# Mutating a minibinder against an anti-sigma factor antagonist

The target was an anti-sigma factor antagonist from Synechococcales.

Target sequence: MTQTASIRSDDVLESDGAIKLRKVILSGRLDMLGMEEIALKLTSLTAIKPLPVILDLRDVSFLASIGIRSIISSARALDQKGGRMVLLLGTNELVKATLESTGIDDVIPMVSDEDQAERDALARGSIDGATPA

Starting binder sequence: SREYLRQLQAIYDRLMRAADAFLAEVAKGRSPESLRKQRVLRLRVFAIFDEFVELAYKVRKEGKESEEIRELKAKAKAAILPFLMHRGGD

Predicted structure:
């Protein structure tokens, strides 16, 4: 019943069971306390395999700069392994404004449509054993 | 409004002072004590930036964003990006 932050994942699989796309869903307050609760799992879900990743922020109620720094670190680590991250935004206007105020949208693609997020992540995630056609 | 510009300018000035304090501590070297202080100062930079963003968002929502405020937002964005990118710990 923690009210600060939580993290979970939802993998879309290929027919052979390989991970096609990983959705990492963040919820709650991504401030210093919230990031302490989820940072290790965020790293383990994003920085180990070169996957296409959607980082789903639609259920995030507050996003502090320390949370944005952690997101950038995860995206960079993922990119270095050959994966790609796309941010999926919801309707929280302050969260959107905070992200835009940092310039993170020049570093990590941000979209508000889930189908677009999947298309963008899969185009960027082709490095995981497949060559883009 | 002119009052919002004064408030945002004051927060921006605090941001730049906190950034300068961080850089001054980095210049002292890498002792355990200095590294701990650097971490605290970096977190202070983030906290002040969050104050700036919250007020700037309120100003925009109220339809009171002047050209001077837009320019100040651009300066704050440029100032925080190195701290967010982690490579700017220098």
């Amino acid at each position: 019943m923690t009210q600060t932050a939580s993290i979970r994942s939802d993998d879309v699989l290929e027919s052979d069971g390989a991970i096609k796309l990983r959705k990492v869903i963040l919820s709650g307050r991504l401030d210093m306390l919230g990031m302490e609760e989820i940072a290790l799992k965020l790293t383990s879900l994003t920085a180990i395999k070169p996957l296409p990743v959607i980082l789903d922020l639609r259920d995030v109620s507050f996003l502090a700069s320390i949370g944005i720094r952690s997101i950038i670190s995860s995206a960079r680590a993922l990119d270095q392994k050959g994966g790609r991250m796309v941010l999926l935004l919801g309707t929280n206007e302050l969260v959107k404004a905070t992200l835009e105020s940092t310039g993170i949208d020049d570093v990590i693609p941000m979209v508000s449509d889930e189908d677009q997020a999947e298309r963008d992540a899969l185009a960027r995630g082709s490095i995981d054993g497949a060559t883009p056609a | 409004s002119r009052e919002y510009l004064r408030q945002l300018q004051a927060i921006y000035d605090r941001l730049m002072r906190a950034a300068d304090a961080f850089l001054a501590e980095v210049a002292k070297g890498r002792s355990p004590e200095s590294l701990r202080k650097q971490r605290v100062l970096r977190l202070r930079v983030f906290a002040i930036f969050d104050e700036f963003v919250e007020l700037a968002y309120k100003v925009r929502k109220e339809g009171k964003e002047s050209e001077e405020i837009r320019e100040l937002k651009a300066k704050a964005k440029a100032a925080i990006l190195p701290f967010l990118m982690h490579r700017g710990g220098d």

All structures and outcomes described here were predicted by computation, and none was measured in an experiment.

Round 1. F46W enlarged a ring on the binder's second helix that lay against the target's Ser65, Ile66 and Arg69. The mutation was predicted to worsen binding greatly and was dropped. Trp46 reached the same target residues, so the contacts alone did not explain the loss. Possibly the bulkier indole fitted poorly in a space suited to a phenyl ring.

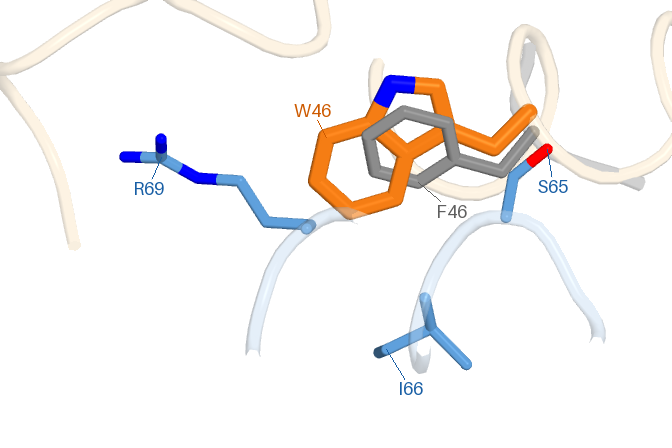
F46W, with the old side chain in gray, the new one in orange, and target residues Ser65, Ile66 and Arg69 in blue. The close-ups each come from a single predicted structure, whose polar contacts are dashed; the discussion ignores those that don't recur across predictions.

Round 2. L43K put a charge on the second helix, where leucine had touched the target's Met32 and Ile66. When it was applied, predicted binding weakened, and the parent sequence stood. Lys43 kept Met32 but lost Ile66, while the binder's Phe49 picked up the target's Ser65. A charged amine was probably a poor neighbor for this greasy patch.

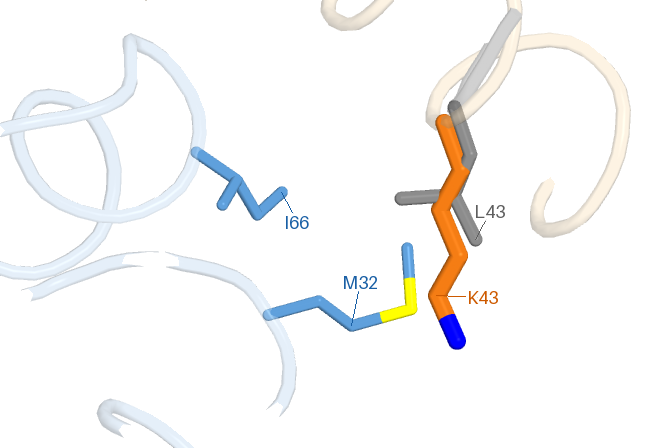
L43K beside target residues Met32 and Ile66.

Round 3. D50E lengthened a second-helix aspartate that sat against the target's Ala64 and Ser65, hydrogen bonding to the serine's backbone and side chain. In the prediction, this left the binder holding far less tightly, and Asp50 stayed. The variant could not be placed reliably on the target. The charge was unchanged, which suggested that the extra methylene pushed the carboxylate out of hydrogen-bonding position.

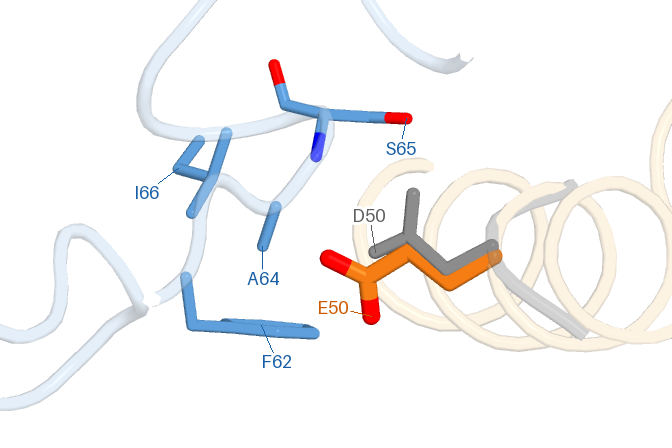
D50E superimposed on the parent's pose, with target residues Phe62, Ala64, Ser65 and Ile66.

Round 4. D50P replaced the same aspartate, the partner of the target's Ala64 and Ser65, with proline. Once it was made, the modelled interaction was severely undermined, and the mutation was discarded. Again no trustworthy complex emerged. Proline had no side-chain group to make those hydrogen bonds, and it may also have distorted the helix.

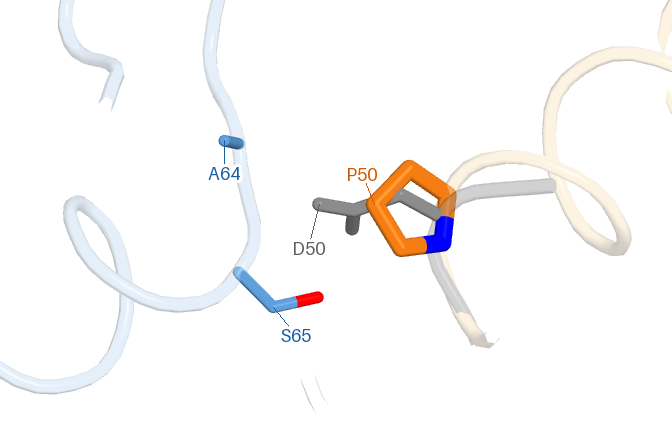
D50P superimposed on the parent's pose, with target residues Ala64 and Ser65.

Round 5. E54L changed a second-helix glutamate that had no consistent contact with the target. It strengthened predicted binding, and the variant became the parent sequence. Leu54 settled against the target's Leu94, and the binder's Lys61 formed a salt bridge with the target's Glu93, although binder Leu43 slipped off target Ile66. The gain plausibly came from covering a hydrophobic side chain, perhaps helped by the new ion pair.

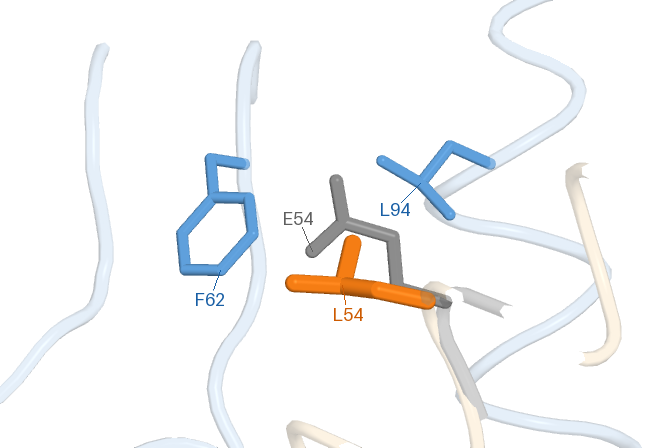
E54L beside target residues Phe62 and Leu94.

Round 6. D50E+Y57F lengthened the aspartate at the target's Ala64 and Ser65 and removed the hydroxyl from a second-helix tyrosine resting on the target's Glu93, Leu94 and Ala97. Considered together, the mutations were expected to worsen binding greatly, and neither was kept. No dependable binding arrangement was found. Suspicion fell on D50E, which had done the same alone.

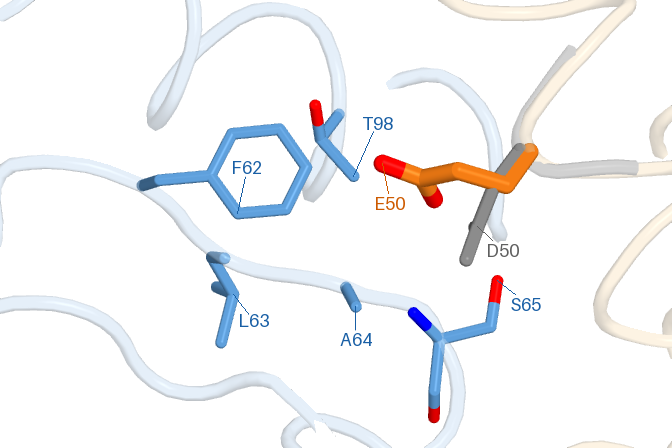
D50E superimposed on the parent's pose, with target residues Phe62, Leu63, Ala64, Ser65 and Thr98.

Round 7. Y57F alone altered the ring lying on the target's Glu93, Leu94 and Ala97. When it was applied, computed binding persisted at about the same level, and the parent sequence kept its tyrosine. Phe57 covered the same residues, and the binder's Phe46 gained a backbone hydrogen bond with the target's Ser65. The hydroxyl appeared dispensable, which further implicated D50E in round 6.

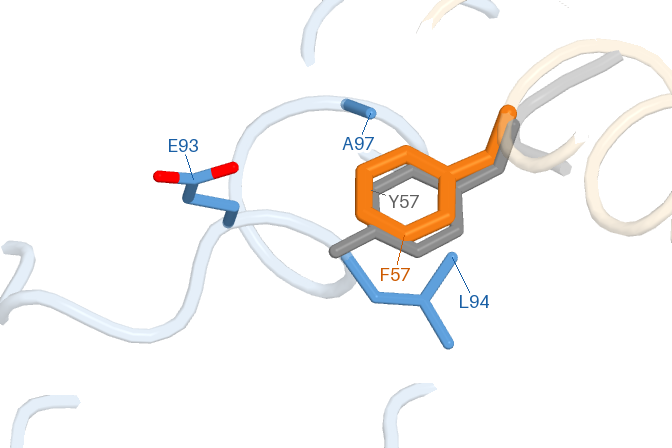
Y57F beside target residues Glu93, Leu94 and Ala97.

Round 8. Y57F+F83I combined that change over the target's Glu93, Leu94 and Ala97 with one in the third helix, where Phe83 made a backbone hydrogen bond to the target's Arg69. The pair was predicted to leave the binder holding far more tightly, and both mutations joined E54L in the parent sequence. Both positions kept their contacts. Nearby, the binder's Leu81 gained the target's Gly103 and Val107, while binder Met85 stopped leaning on target Arg76. Since Y57F alone had been neutral, F83I was probably responsible, either by itself or together with Phe57. Replacing the ring with a smaller branched side chain may have let the third helix seat better.

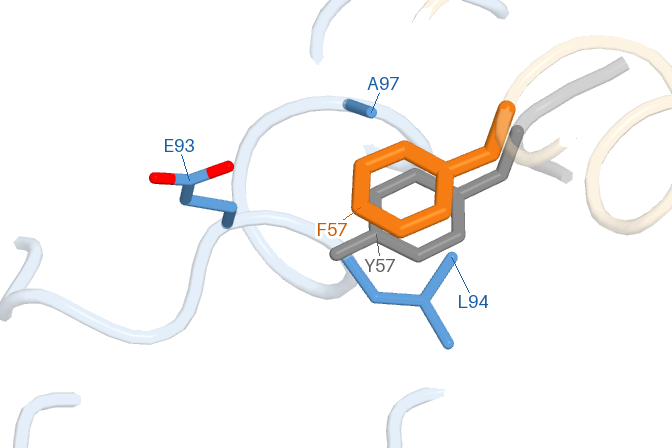
The Y57F mutation of Y57F+F83I, with target residues Glu93, Leu94 and Ala97.

Round 9. V59A+H86Y trimmed a second-helix valine with no lasting target contact and replaced a loop histidine whose backbone hydrogen bonded to the target's Arg69. Once both were made, the modelled affinity was roughly preserved, and the parent sequence stood. Ala59 stayed out of the interface, and Tyr86 kept the bond, as a main-chain interaction might allow. The binder's Arg42 lost its packing against Arg69, its Ile83 lost the bond to that residue, and its Leu81 left the target's Val107, all at little apparent cost.

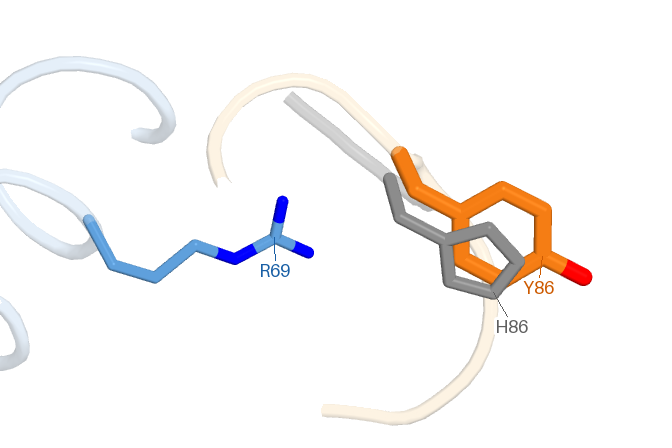
H86Y beside target residue Arg69.

Round 10. L81F+G88S enlarged the third-helix leucine on the target's Gly103 and Val107 and changed a loop glycine whose backbone bonded to the target's Arg69. Taken together, they tended to leave predicted binding alone and were not adopted. Phe81 covered the same patch, suggesting room for a ring, while Ser88 made no persistent contact. Binder Met85 again leaned on target Arg76, but the binder lost the packing of Arg42 and the bond of Ile83 with Arg69, along with the contact of Leu84 with target Ser65.

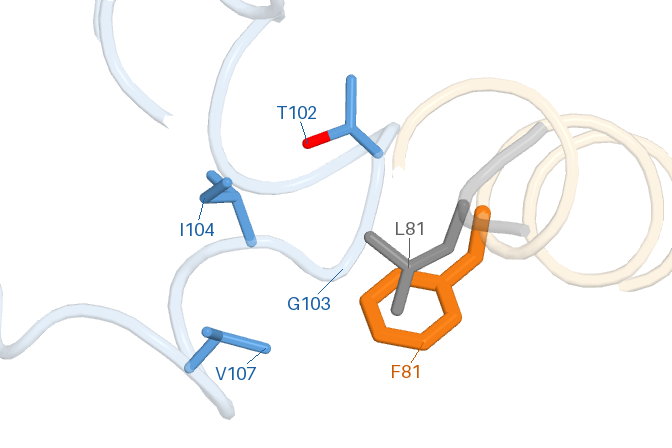
L81F beside target residues Thr102, Gly103, Ile104 and Val107.

Round 11. R87K exchanged a binder loop arginine that lay against the target's Arg76, bringing like charges close. With it applied, the expected hold on the target remained about the same, and Arg87 was retained. Lys87 still touched Arg76, without the close approach of charges. That repulsion was presumably minor, as it can be in a flexible loop.

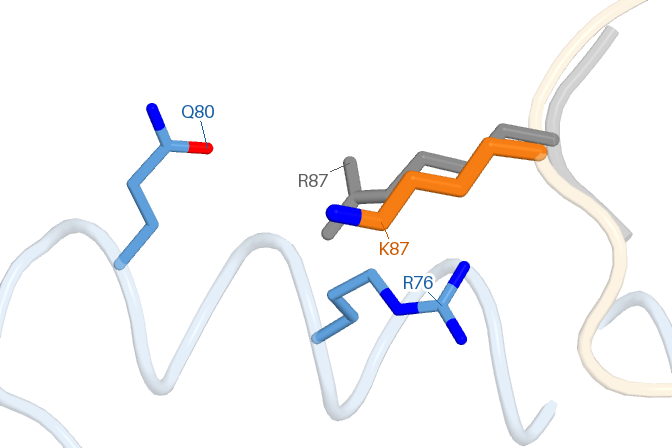
R87K beside target residues Arg76 and Gln80.

Round 12. D50S+F57M shortened the aspartate bonded to the target's Ser65 and put a flexible chain in place of the ring on the target's Glu93, Leu94 and Ala97. By prediction, the pair left the binder attached far less tightly, and it was rejected. There was no reliable complex from which to read contacts. Losing the carboxylate would fit the earlier results at position 50, but neither mutation was tried alone, so Met57 may have contributed.

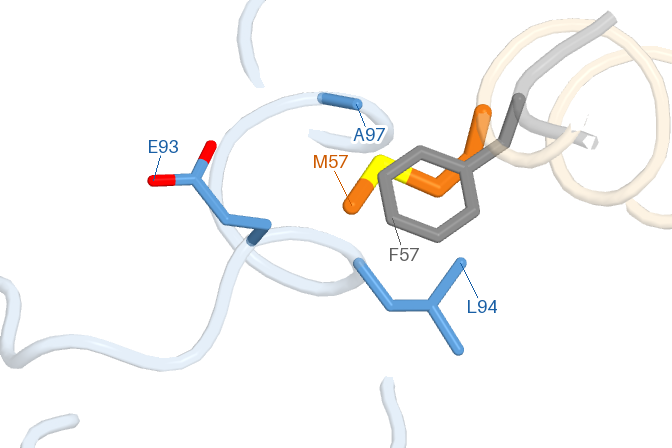
F57M beside target residues Glu93, Leu94 and Ala97.

Round 13. L81F+R87K changed the leucine on the target's Gly103 and Val107 together with the arginine against the target's Arg76. After both were made, the computed interaction was about as strong as in the parent sequence, which was kept. The new side chains held the same partners, though the binder's Met85 lost Val107. In line with rounds 10 and 11, these positions seemed to tolerate conservative changes without profiting from them.

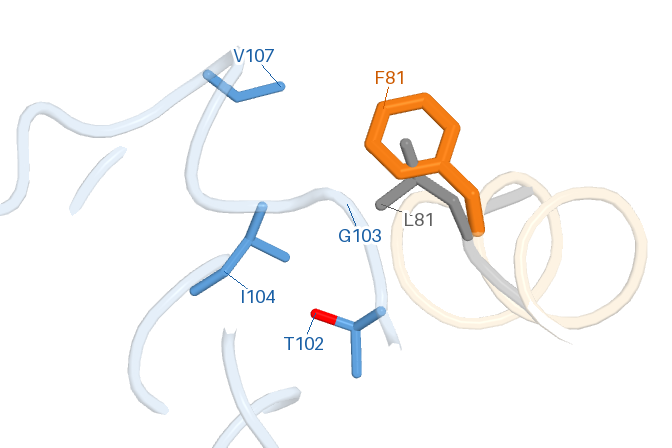
The L81F mutation of L81F+R87K, with target residues Thr102, Gly103, Ile104 and Val107.

Round 14. K77N+I80K altered the third helix, where Lys77 hydrogen bonded to the backbone of the target's Glu100 and ran along its Ser101, Thr102 and Gly103, and Ile80 touched Thr102. The pair weakened predicted binding and was set aside. Asn77 reached only Ser101, and Lys80 traded Thr102 for a hydrogen bond to the target's Ser65. On the binder's second helix, Phe49 lost Ser101 and Thr102 and Val53 lost target Thr98, although Leu54 gained target Phe62. Looser packing around Thr102 was the likely cause, but the blame could not be divided between the mutations.

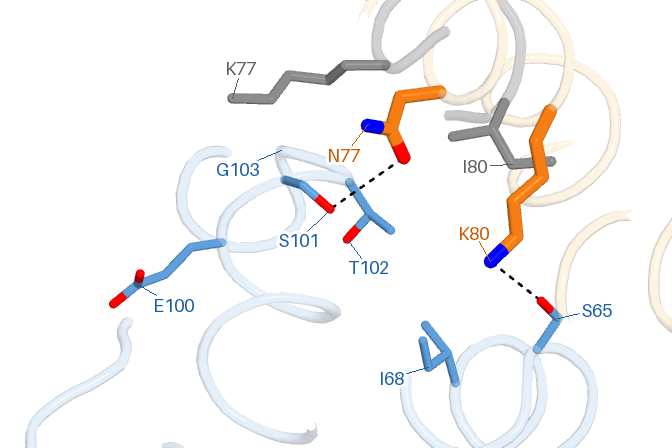
K77N+I80K with target residues Ser65, Ile68, Glu100, Ser101, Thr102 and Gly103.

Round 15. R42Q neutralized a second-helix arginine that rested against the target's similarly charged Arg69. The change tended to leave modelled binding where it was and was not carried forward. Gln42 only grazed Arg69, the binder's Ile83 and Gly88 lost their backbone bonds to that residue, and its Leu81 lost the target's Val107. Any relief of repulsion may have been offset by the lost contacts, or both effects may have been small.

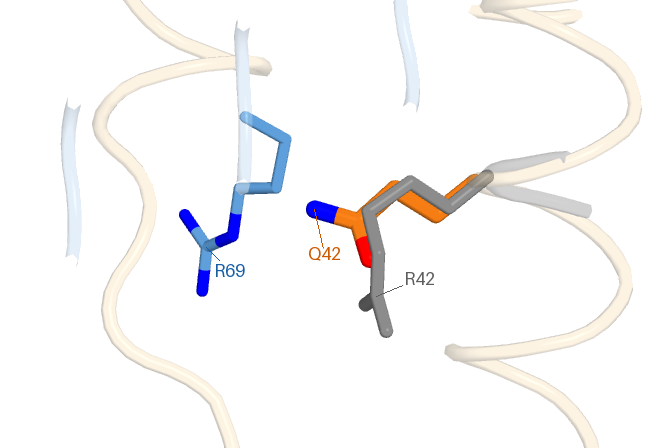
R42Q beside target residue Arg69.

Round 16. L43M substituted another nonpolar side chain for the leucine on the target's Met32 and Ile66. It left predicted binding essentially unchanged, and Leu43 stayed. Met43 touched Ile66 but no longer Met32. Set against the lysine of round 2, this suggested that hydrophobic character mattered more here than touching both partners.

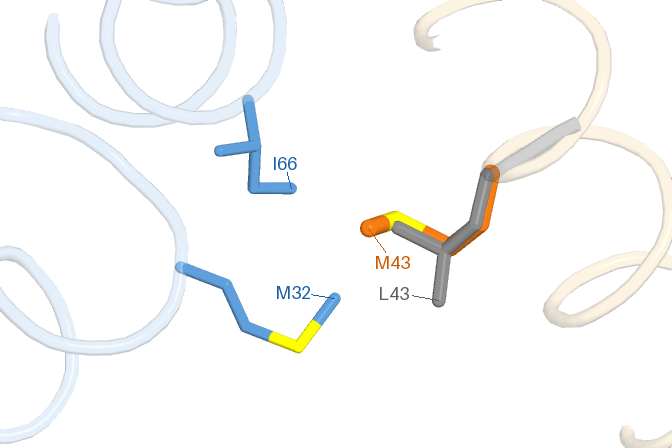
L43M beside target residues Met32 and Ile66.

The best design was the parent sequence from round 8, carrying E54L+Y57F+F83I, and it was predicted to bind far better than the starting binder.

Final binder sequence: SREYLRQLQAIYDRLMRAADAFLAEVAKGRSPESLRKQRVLRLRVFAIFDEFVLLAFKVRKEGKESEEIRELKAKAKAAILPILMHRGGD

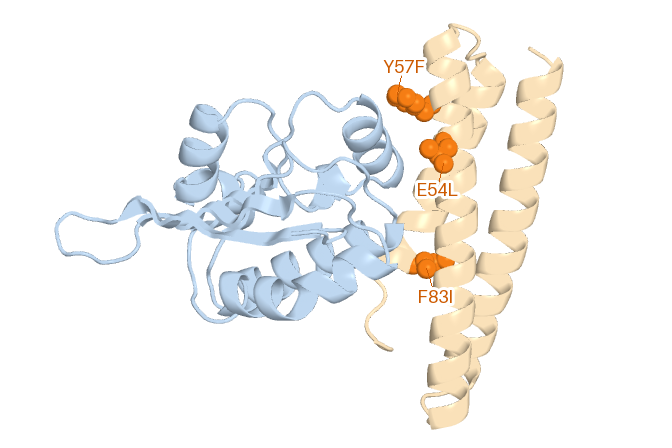
The whole final complex, with the target in pale blue, the binder in pale orange, and the side chains of E54L+Y57F+F83I as orange spheres.

Above all, the predictions favored aspartate at binder position 50, hydrogen bonded to the target's Ser65; every variant without it fared far worse. Around it on the second helix, they favored phenylalanine over tryptophan at 46, and leucine or methionine at 43, by the target's Met32 and Ile66. Near the target's Leu94, they preferred leucine to glutamate at binder position 54 and accepted either tyrosine or phenylalanine at 57, with binder Lys61 paired to target Glu93.

On the binder's third helix, the predictions favored keeping Lys77 and Ile80 together against the target's Thr102, and isoleucine at 83, at least alongside Phe57. Leucine or phenylalanine served at 81. The binder's Leu84 and Met85 provided further nonpolar contact, including with the target's Ile68 and Ile72, but were never varied. Easing the like-charge contacts at binder positions 42 and 87 brought no predicted gain. The changes to avoid were replacing Asp50, adding bulk at 46, and putting lysine into the hydrophobic contact at 43 or, less certainly, at 80.